# Reading a nanobody's interface with a bacterial DUF3791 protein

The starting design is a 121-residue nanobody that sits against its target, a bacterial DUF3791 domain-containing protein, mainly through CDR2. All structures and outcomes here are computed, not measured, so real binding may differ.

Target sequence: MTDLKKKINYTVVCIAEFADRFDIAVKDAFNYLYKYQGIAFLKEHYDIEHTLSIDDAIDDLIIVCSNNGGYLK

Starting design: EVQLVESGGGVVQPGGSLRLSCAASGFTFSERIMYWYRQAAGIERELIASIDTSGFTLYVKSVKGRFTISRDNSENTMYLQMNSLRAEDTGLYYCATEPQRRRRSGEDQHWGQGTLVTVSS

Modelled complex:
């Protein structure tokens, strides 16, 4: 284990930190990120995103979601 | 002109319930994100719940499980059902709206005048 487990763990961390940024439950953060293409972005761009600070990764998620109809800022 | 009118506030004991309404006019209600904010004395307004154009809802942790946001697009009205009220829920409750659009949606945010909720024993 391996790259898949690393990607899953990273995604979980990003969801939790996004939830903390907006003071929402982790499940709600996941549902928001899924609806507005944030989860897809993390899967597609893992190789770059996991090298960033977590705050920078959350900033990227905010932008990606906003470009896809999201409203959390 | 966008107008939002909150109603339903009042005085209630801890553990009680209230239902707030937000009557909207002057815009296409179904195309707008709707929000509830609250403001306690000495604190800035805080977002507590949102509902988007598809009916997707979000709540801050302090109200999740106790409050329910809903909208009725045929009546141009948003609601907040507040159950299990606590003293810390006391404050002015505002509805707000903005277009659900790309990254500039916050520019046309509009607010109501607020309705007062007091939770005291």
């Amino acid at each position: 284990m391996t790259d898949l487990k690393k990607k899953i763990n990273y995604t979980v961390v990003c969801i939790a930190e996004f939830a903390d940024r907006f003071d929402i439950a982790v499940k709600d953060a996941f549902n928001y990120l899924y609806k507005y293409q944030g989860i897809a972005f993390l899967k597609e761009h893992y190789d770059i995103e996991h090298t960033l600070s977590i705050d920078d990764a959350i900033d990227d998620l905010i932008i990606v979601c906003s470009n896809n109809g999201g409203y959390l800022k | 002109e966008v107008q939002l009118v909150e109603s339903g506030g009042g005085v209630v004991q801890p553990g009680g319930s209230l239902r707030l309404s937000c009557a909207a006019s002057g815009f296409t209600f179904s195309e707008r994100i709707m929000y509830w904010y609250r403001q306690a004395a000495g604190i800035e307004r805080e977002l507590i719940a949102s509902i988007d154009t598809s009916g997707f809802t979000l709540y801050v942790k302090s109200v999740k499980g106790r409050f329910t946001i809903s909208r009725d697009n045929s009546e141009n009205t948003m609601y907040l059902q507040m159950n299990s009220l606590r003293a810390e829920d006391t404050g002015l409750y505002y509805c707000a709206t903005e277009p659900q659009r790309r990254r500039r949606s916050g520019e046309d945010q509009h607010w109501g005048q607020g309705t007062l909720v007091t939770v005291s024993s």

Residues are numbered sequentially along each chain, not by an antibody scheme. Binder I33, Y35, S50 and L58 gather around Y71 in a target loop, while binder D52, S54 and F56 face the target helix carrying N31, Y32, K35 and Y36. From CDR3, Q100 reaches target Y36 and G69. In the framework, K61 makes a backbone hydrogen bond with target D23, and K64 forms a salt bridge with target D28.

Each round makes mutations in the template, meaning the best binder design so far, and compares the variant with it.

## Round 1: F56->R and Q100->G

Q: In CDR2, F56 rests against target N31, Y32 and K35. In CDR3, Q100 hydrogen-bonds to target Y36 and the G69 backbone. Do F56->R and Q100->G compromise predicted binding?

A: Yes, severely, and the variant has no reliable placement. Arginine probably fits poorly beside the target's positive K35, and glycine has no side chain for hydrogen bonding. Either could be responsible.

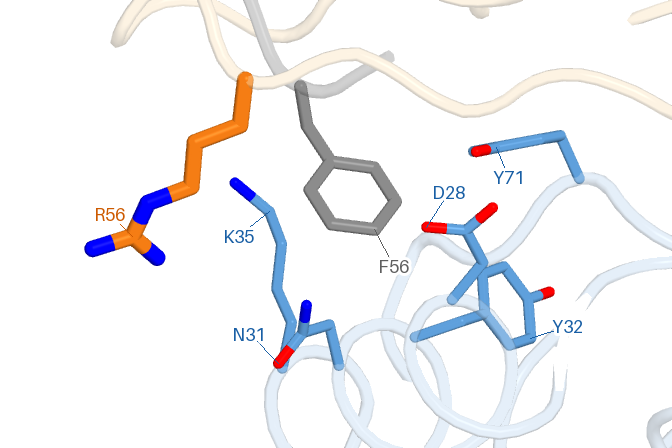
F56->R, with the old side chain in gray, the new one in orange, and target residues including N31, Y32 and K35 in blue. Dashes in these pictures mark polar contacts in a single prediction; only those that persist from model to model count as bonds in the text.

## Round 2: S50->Y and R101->K

Q: S50 in CDR2 touches and hydrogen-bonds to target Y71, while R101 in CDR3 has no steady partner. With S50->Y and R101->K, is affinity expected to be lost or gained?

A: Much of the predicted affinity is lost, and no clear binding geometry emerges. A tyrosine ring may be too large for the space serine occupies beside target Y71.

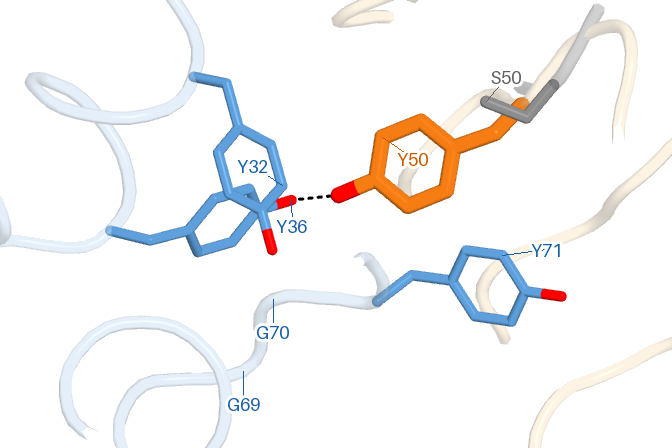
S50->Y near target Y32, Y36 and Y71.

## Round 3: S50->L and Q100->M

Q: Binder S50 hydrogen-bonds to target Y71, and binder Q100 to target Y36 and G69. Which way does computed affinity move with S50->L and Q100->M?

A: Sharply downward, with the modelled contacts left uncertain. Both mutations replace a polar group with a hydrophobic one, which likely forfeits those hydrogen bonds.

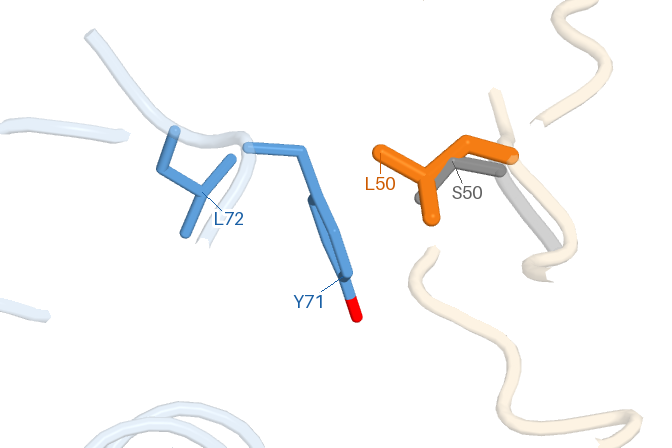
S50->L beside target Y71 and L72.

## Round 4: S54->W and L58->I

Q: In CDR2, S54 hydrogen-bonds to target K35, and L58 nestles among target D28, Y32, Y71 and L72. Where does the variant with S54->W and L58->I stand in predicted binding?

A: Far behind the template, without a dependable position on the target. Tryptophan may crowd the target lysine, or isoleucine, which branches closer to the backbone, may not fit where leucine does.

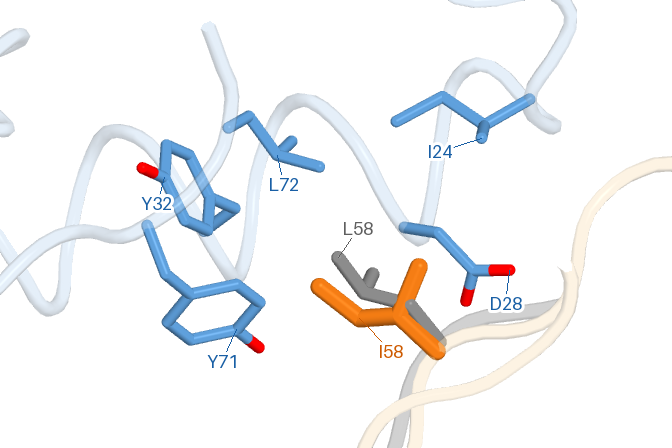
L58->I among target D28, Y32, Y71 and L72.

## Round 5: F56->Y and Y59->K

Q: Binder F56 lies against target N31, Y32 and K35, while Y59, also in CDR2, grazes target I24 and D28. Is F56->Y with Y59->K predicted to be affinity-enhancing, affinity-reducing or neutral?

A: Strongly affinity-reducing, and the modelled complex is unreliable. Tyrosine keeps the ring, so perhaps even an added hydroxyl is hard to accommodate, but the new lysine could equally be the cause.

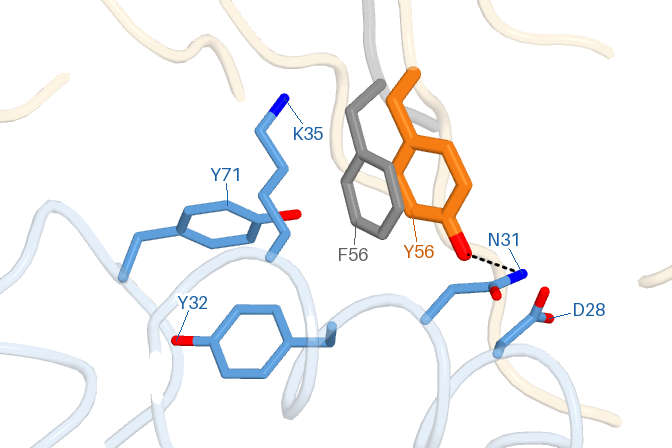
F56->Y facing target N31, Y32 and K35.

## Round 6: Y35->R and F56->L

Q: Y35 in CDR1 leans on target Y71, and binder F56 on target N31, Y32 and K35. Are Y35->R and F56->L expected to compromise binding?

A: Yes, predicted binding suffers greatly, and no settled arrangement is found. Leucine lacks the flat face that probably suits the helix, while arginine brings charge into an aromatic contact.

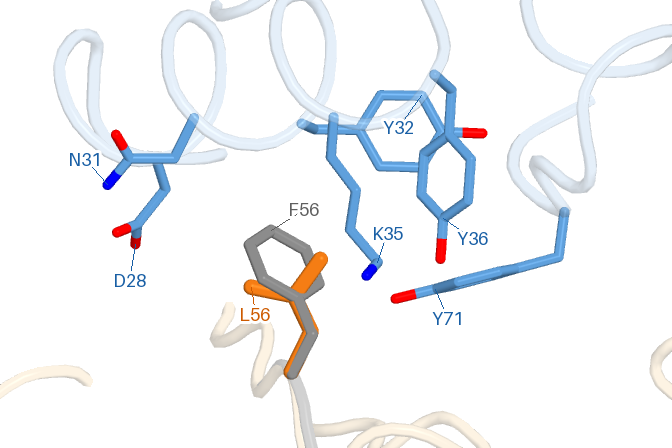
F56->L near target N31, Y32 and K35, with the variant laid onto the earlier design's pose.

## Round 7: F56->R and Q100->S

Q: Binder F56 covers target N31, Y32 and K35, and binder Q100 bonds to target Y36 and G69. Does the variant with F56->R and Q100->S lose or gain modelled affinity?

A: It loses heavily, and its placement is uncertain. Serine can hydrogen-bond, yet it does not rescue the pairing seen in round 1. It may be too short, or R56 may be damaging enough alone.

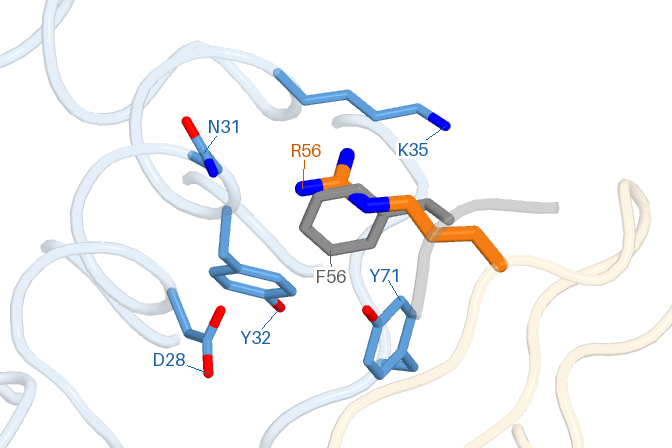
F56->R with target D28, N31, Y32, K35 and Y71.

## Round 8: L58->M and S105->W

Q: Binder L58 contacts target D28, Y32, Y71 and L72, while S105 in CDR3 only brushes target K73. In which direction do L58->M and S105->W move predicted affinity?

A: Downward, though less steeply than in the earlier rounds. The new contacts cannot be assigned with confidence. Flexible methionine may fill leucine's place imperfectly, and tryptophan's bulk may also interfere.

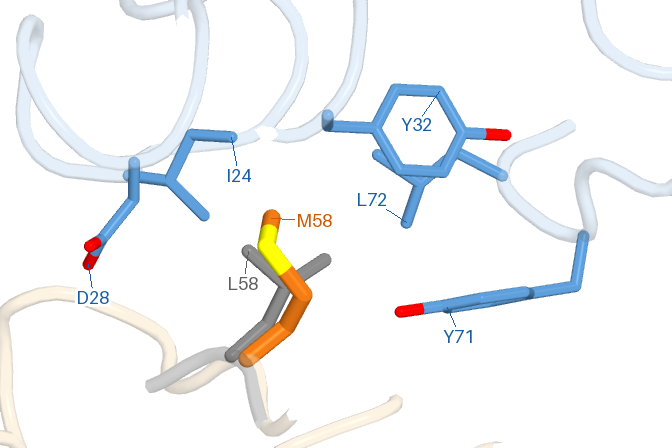
L58->M among target I24, D28, Y32, Y71 and L72.

## Round 9: R102->S and R103->K

Q: In CDR3, R102 skims target S66, and R103 has no lasting contact. Where do R102->S and R103->K leave predicted binding relative to the template?

A: About level, so the template stays. Neither new residue engages the target steadily, which suggests that these side chains contribute little in this design.

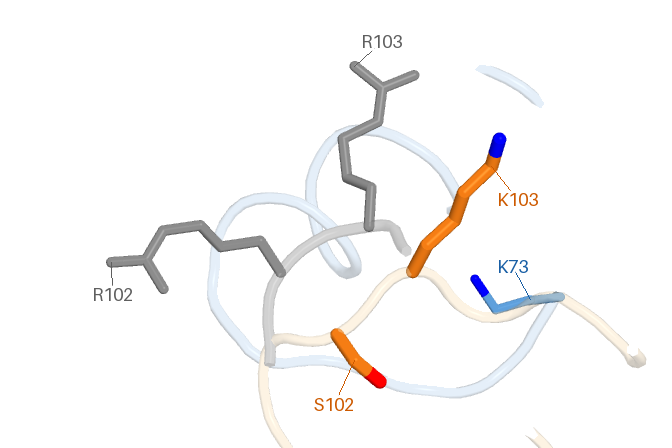
R102->S and R103->K with target K73, the old binder laid onto the new pose.

## Round 10: F56->V and R103->V

Q: Binder F56 sits on target N31, Y32 and K35, whereas binder R103 has no regular partner. Should F56->V with R103->V be classed as enhancing, reducing or neutral for computed affinity?

A: Reducing, by a wide margin, and the variant cannot be placed reliably. Valine is probably too short to cover the surface that phenylalanine spans.

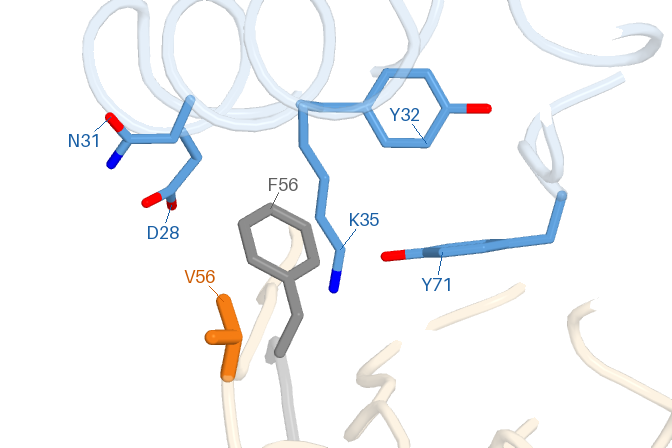
F56->V opposite target N31, Y32 and K35.

## Round 11: D52->H and F56->R

Q: D52 in CDR2 hydrogen-bonds to target Y36, and binder F56 meets target N31, Y32 and K35. Do D52->H and F56->R compromise modelled binding?

A: Yes, badly, and no convincing complex results. Removing a negative charge and adding a positive one near target K35 is plausibly unfavorable, on top of losing the phenyl ring.

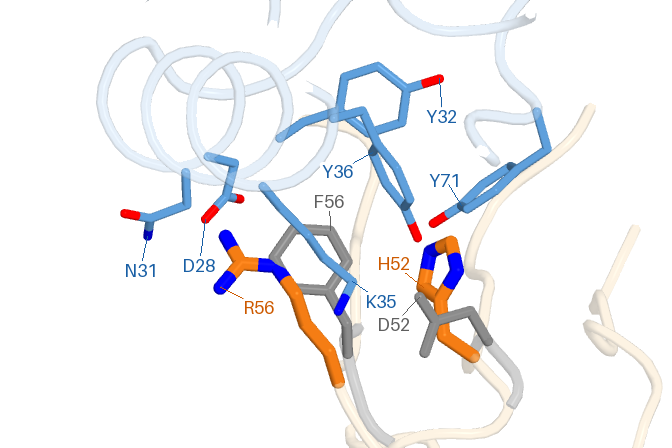
D52->H and F56->R near target Y32, K35 and Y36, with the variant laid onto the earlier design's pose.

## Round 12: S54->D and R102->Y

Q: Binder S54 hydrogen-bonds to target K35, and binder R102 lightly touches target S66. With S54->D and R102->Y, is affinity expected to be lost or gained?

A: Predicted affinity is gained, and this variant becomes the template. Binder D54 forms a salt bridge with target K35, while Y102 finds no steady partner. Pairing the lysine with an opposite charge is the likelier explanation, though neither mutation is tested alone.

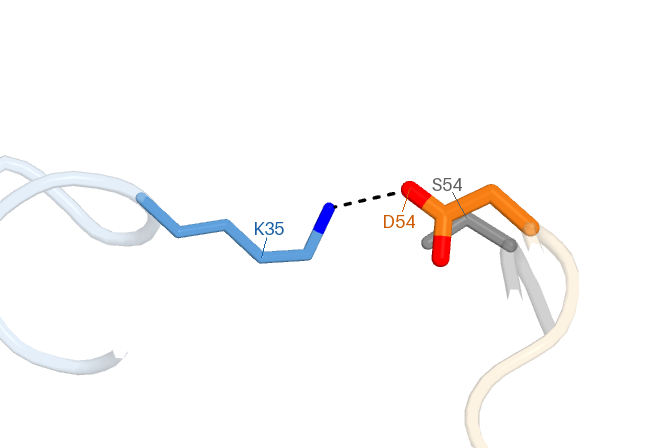
S54->D beside target K35.

## Round 13: D52->M and L58->H

Q: Binder D52 bonds to target Y36, and binder L58 tucks against target D28, Y32, Y71 and L72. Which way does computed affinity go with D52->M and L58->H?

A: Far downward, with no trustworthy geometry. Methionine removes a good hydrogen-bond acceptor and histidine puts a polar ring in a largely hydrophobic spot, so both may be mismatched.

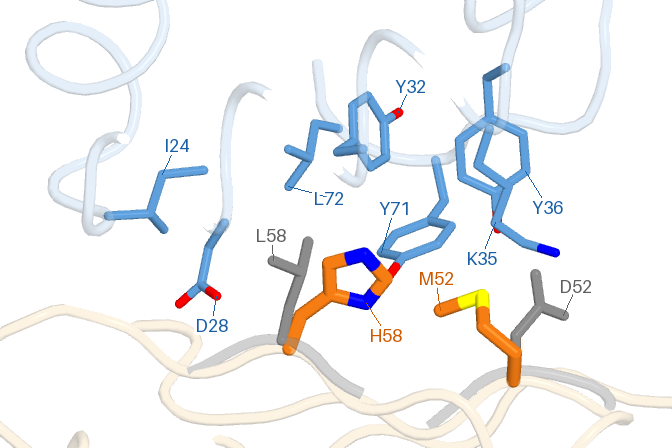
D52->M and L58->H near target Y32, Y36, Y71 and L72, with the variant laid onto the earlier design's pose.

## Round 14: R103->I and R104->H

Q: In the current template's CDR3, R103 hydrogen-bonds to the backbone of target G69, and R104 grazes target S66. Where does the variant with R103->I and R104->H stand in predicted binding?

A: Behind the template. Neither new residue holds a target contact, although binder D52 gains a salt bridge with target K35. The lost backbone bond may matter, but its effect cannot be separated from the change at 104.

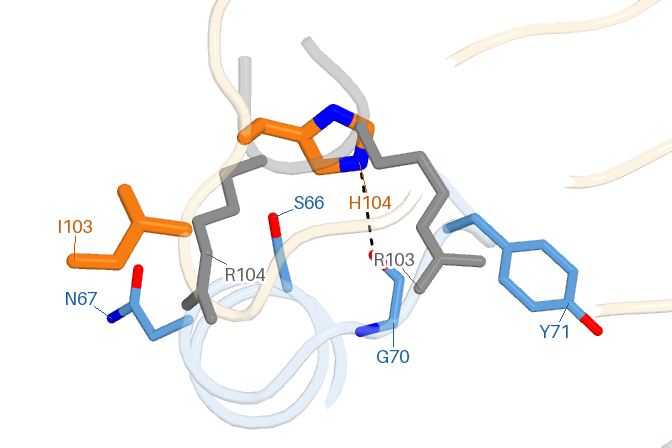
R103->I and R104->H with target S66, N67, G70 and Y71, the old binder laid onto the new pose.

## Round 15: Y35->L and R103->E

Q: Binder Y35 presses on target Y71, and binder R103 bonds to the target's G69 backbone. Is Y35->L with R103->E predicted to be affinity-enhancing, affinity-reducing or neutral?

A: Affinity-enhancing in the prediction, so both mutations enter the template. Yet binder L35 scarcely reaches target Y71, E103 has no steady partner, and binder K64 loses its packing against target D28. The contacts do not explain this gain.

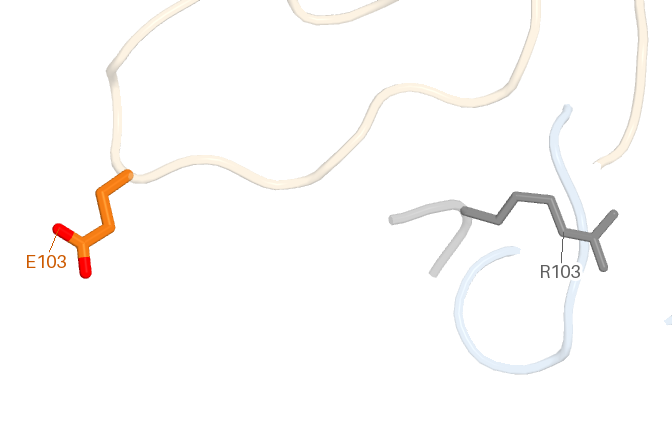
R103->E, with the old binder laid onto the new pose and no target residue close enough to draw.

## Round 16: F56->H and L58->W

Q: Binder F56 rests on target N31, Y32 and K35, and binder L58 now meets target I24, D28, Y71 and L72. Do F56->H and L58->W compromise predicted binding?

A: Yes, greatly, and the binder's position becomes uncertain. Histidine is smaller and more polar than phenylalanine, which may weaken packing, while tryptophan probably overfills leucine's space.

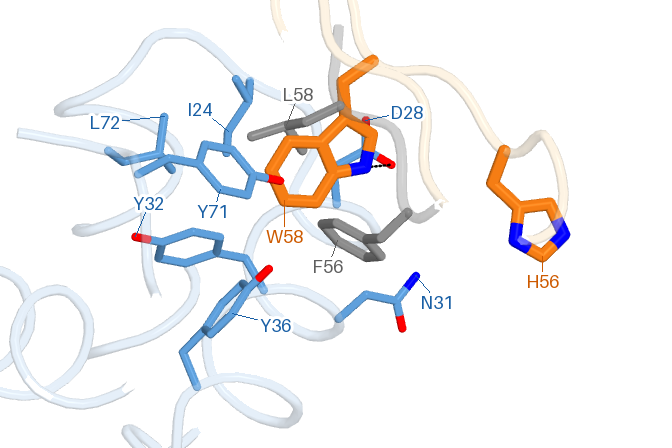
F56->H and L58->W among target I24, D28, N31, Y32 and Y71.

## Round 17: F56->M and E98->L

Q: Binder F56 contacts target N31, Y32 and K35, while E98 in CDR3 forms a salt bridge with target K73. Does the variant with F56->M and E98->L lose or gain modelled affinity?

A: It loses modelled affinity. Binder M56 keeps target N31 and K35 but misses Y32, and L98 trades the salt bridge for contact with target Y71. Elsewhere, binder L35 settles against target Y71, binder L58 reaches target Y32, and binder D52 pairs with target K35. These additions apparently fail to offset the missing ring and charge pair.

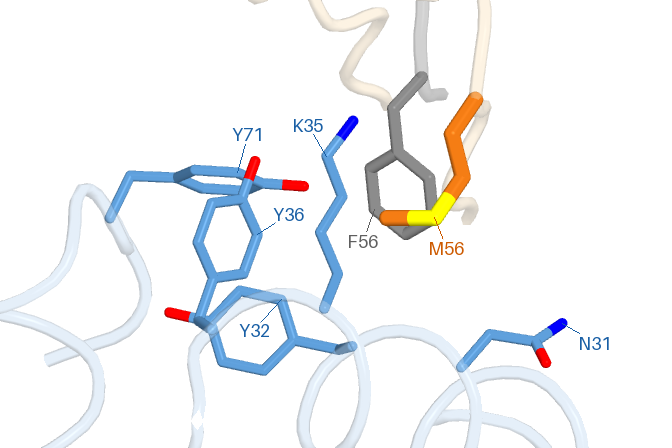
F56->M beside target N31, Y32 and K35.

## Round 18: R32->Y and E103->R

Q: Neither R32 in CDR1 nor E103 in CDR3 touches the target consistently. Which way does predicted affinity move with R32->Y and E103->R?

A: Upward, and this variant becomes the template. Binder Y32 makes no steady contact, but the restored R103 hydrogen-bonds to the backbone of target S66 and G70, despite lying near the like charge of target K73. Binder D52 gains a salt bridge with target K35, and target Y36 picks up packing from binder F56 and a hydrogen bond from Q100. These contacts plausibly explain the gain, though neither mutation can be credited alone.

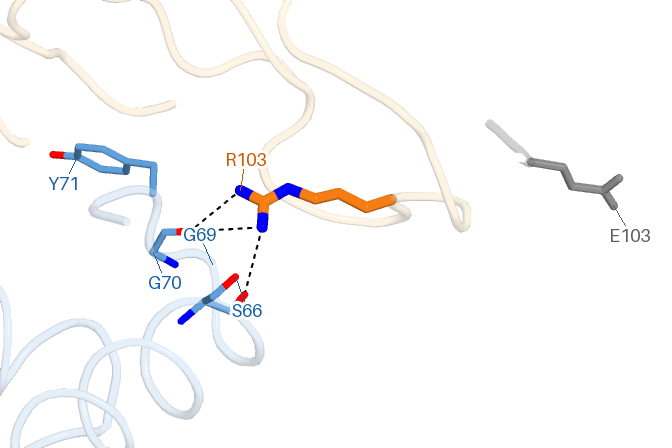
E103->R with target S66, G69, G70 and Y71, the old binder laid onto the new pose.

## The resulting design

The round 18 variant is the best overall and is predicted to bind far better than the start. It carries R32->Y, Y35->L, S54->D and R102->Y, with position 103 back at arginine, and its interface is modelled with confidence.

Final design: EVQLVESGGGVVQPGGSLRLSCAASGFTFSEYIMLWYRQAAGIERELIASIDTDGFTLYVKSVKGRFTISRDNSENTMYLQMNSLRAEDTGLYYCATEPQRYRRSGEDQHWGQGTLVTVSS

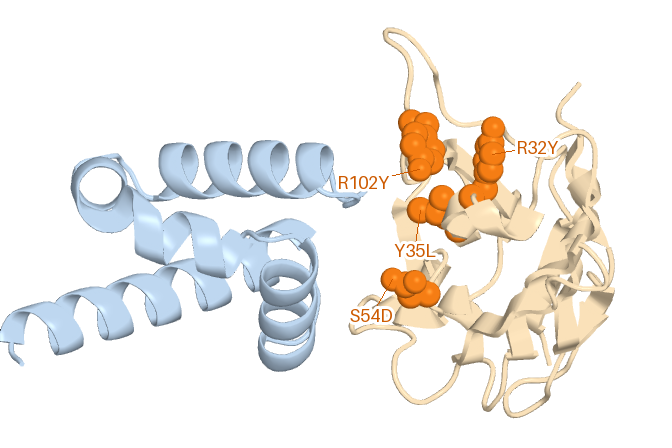
The whole final complex, with the target in pale blue, the binder in pale orange and the side chains that differ from the start as orange spheres.

## What this target wants from a binder

Along the target helix, the predictions favor phenylalanine at binder position 56, covering target N31, Y32, K35 and Y36. They also favor aspartates at 52 and 54, both pairing with target K35. Around target Y71, they favor a small hydrogen-bonding serine at binder 50 and hydrophobic side chains at 33 and 35, with leucine at 58 fitting against target I24, D28 and L72.

Polar contacts complete the favored interface. Binder K61 meets the backbone of target D23, binder K64 and E98 pair with target D28 and K73 respectively, and binder Q100 bonds to target Y36 and G69. Binder R103 reaches the target backbone, but seems less essential, since one improved variant lacks it.

The predictions argue against positive charge near target K35, larger residues at binder 50, and replacing binder D52, F56, L58 or Q100. Because all mutations come in pairs, these cautions are firmest for F56 and L58, where many different replacements accompany weaker predicted binding.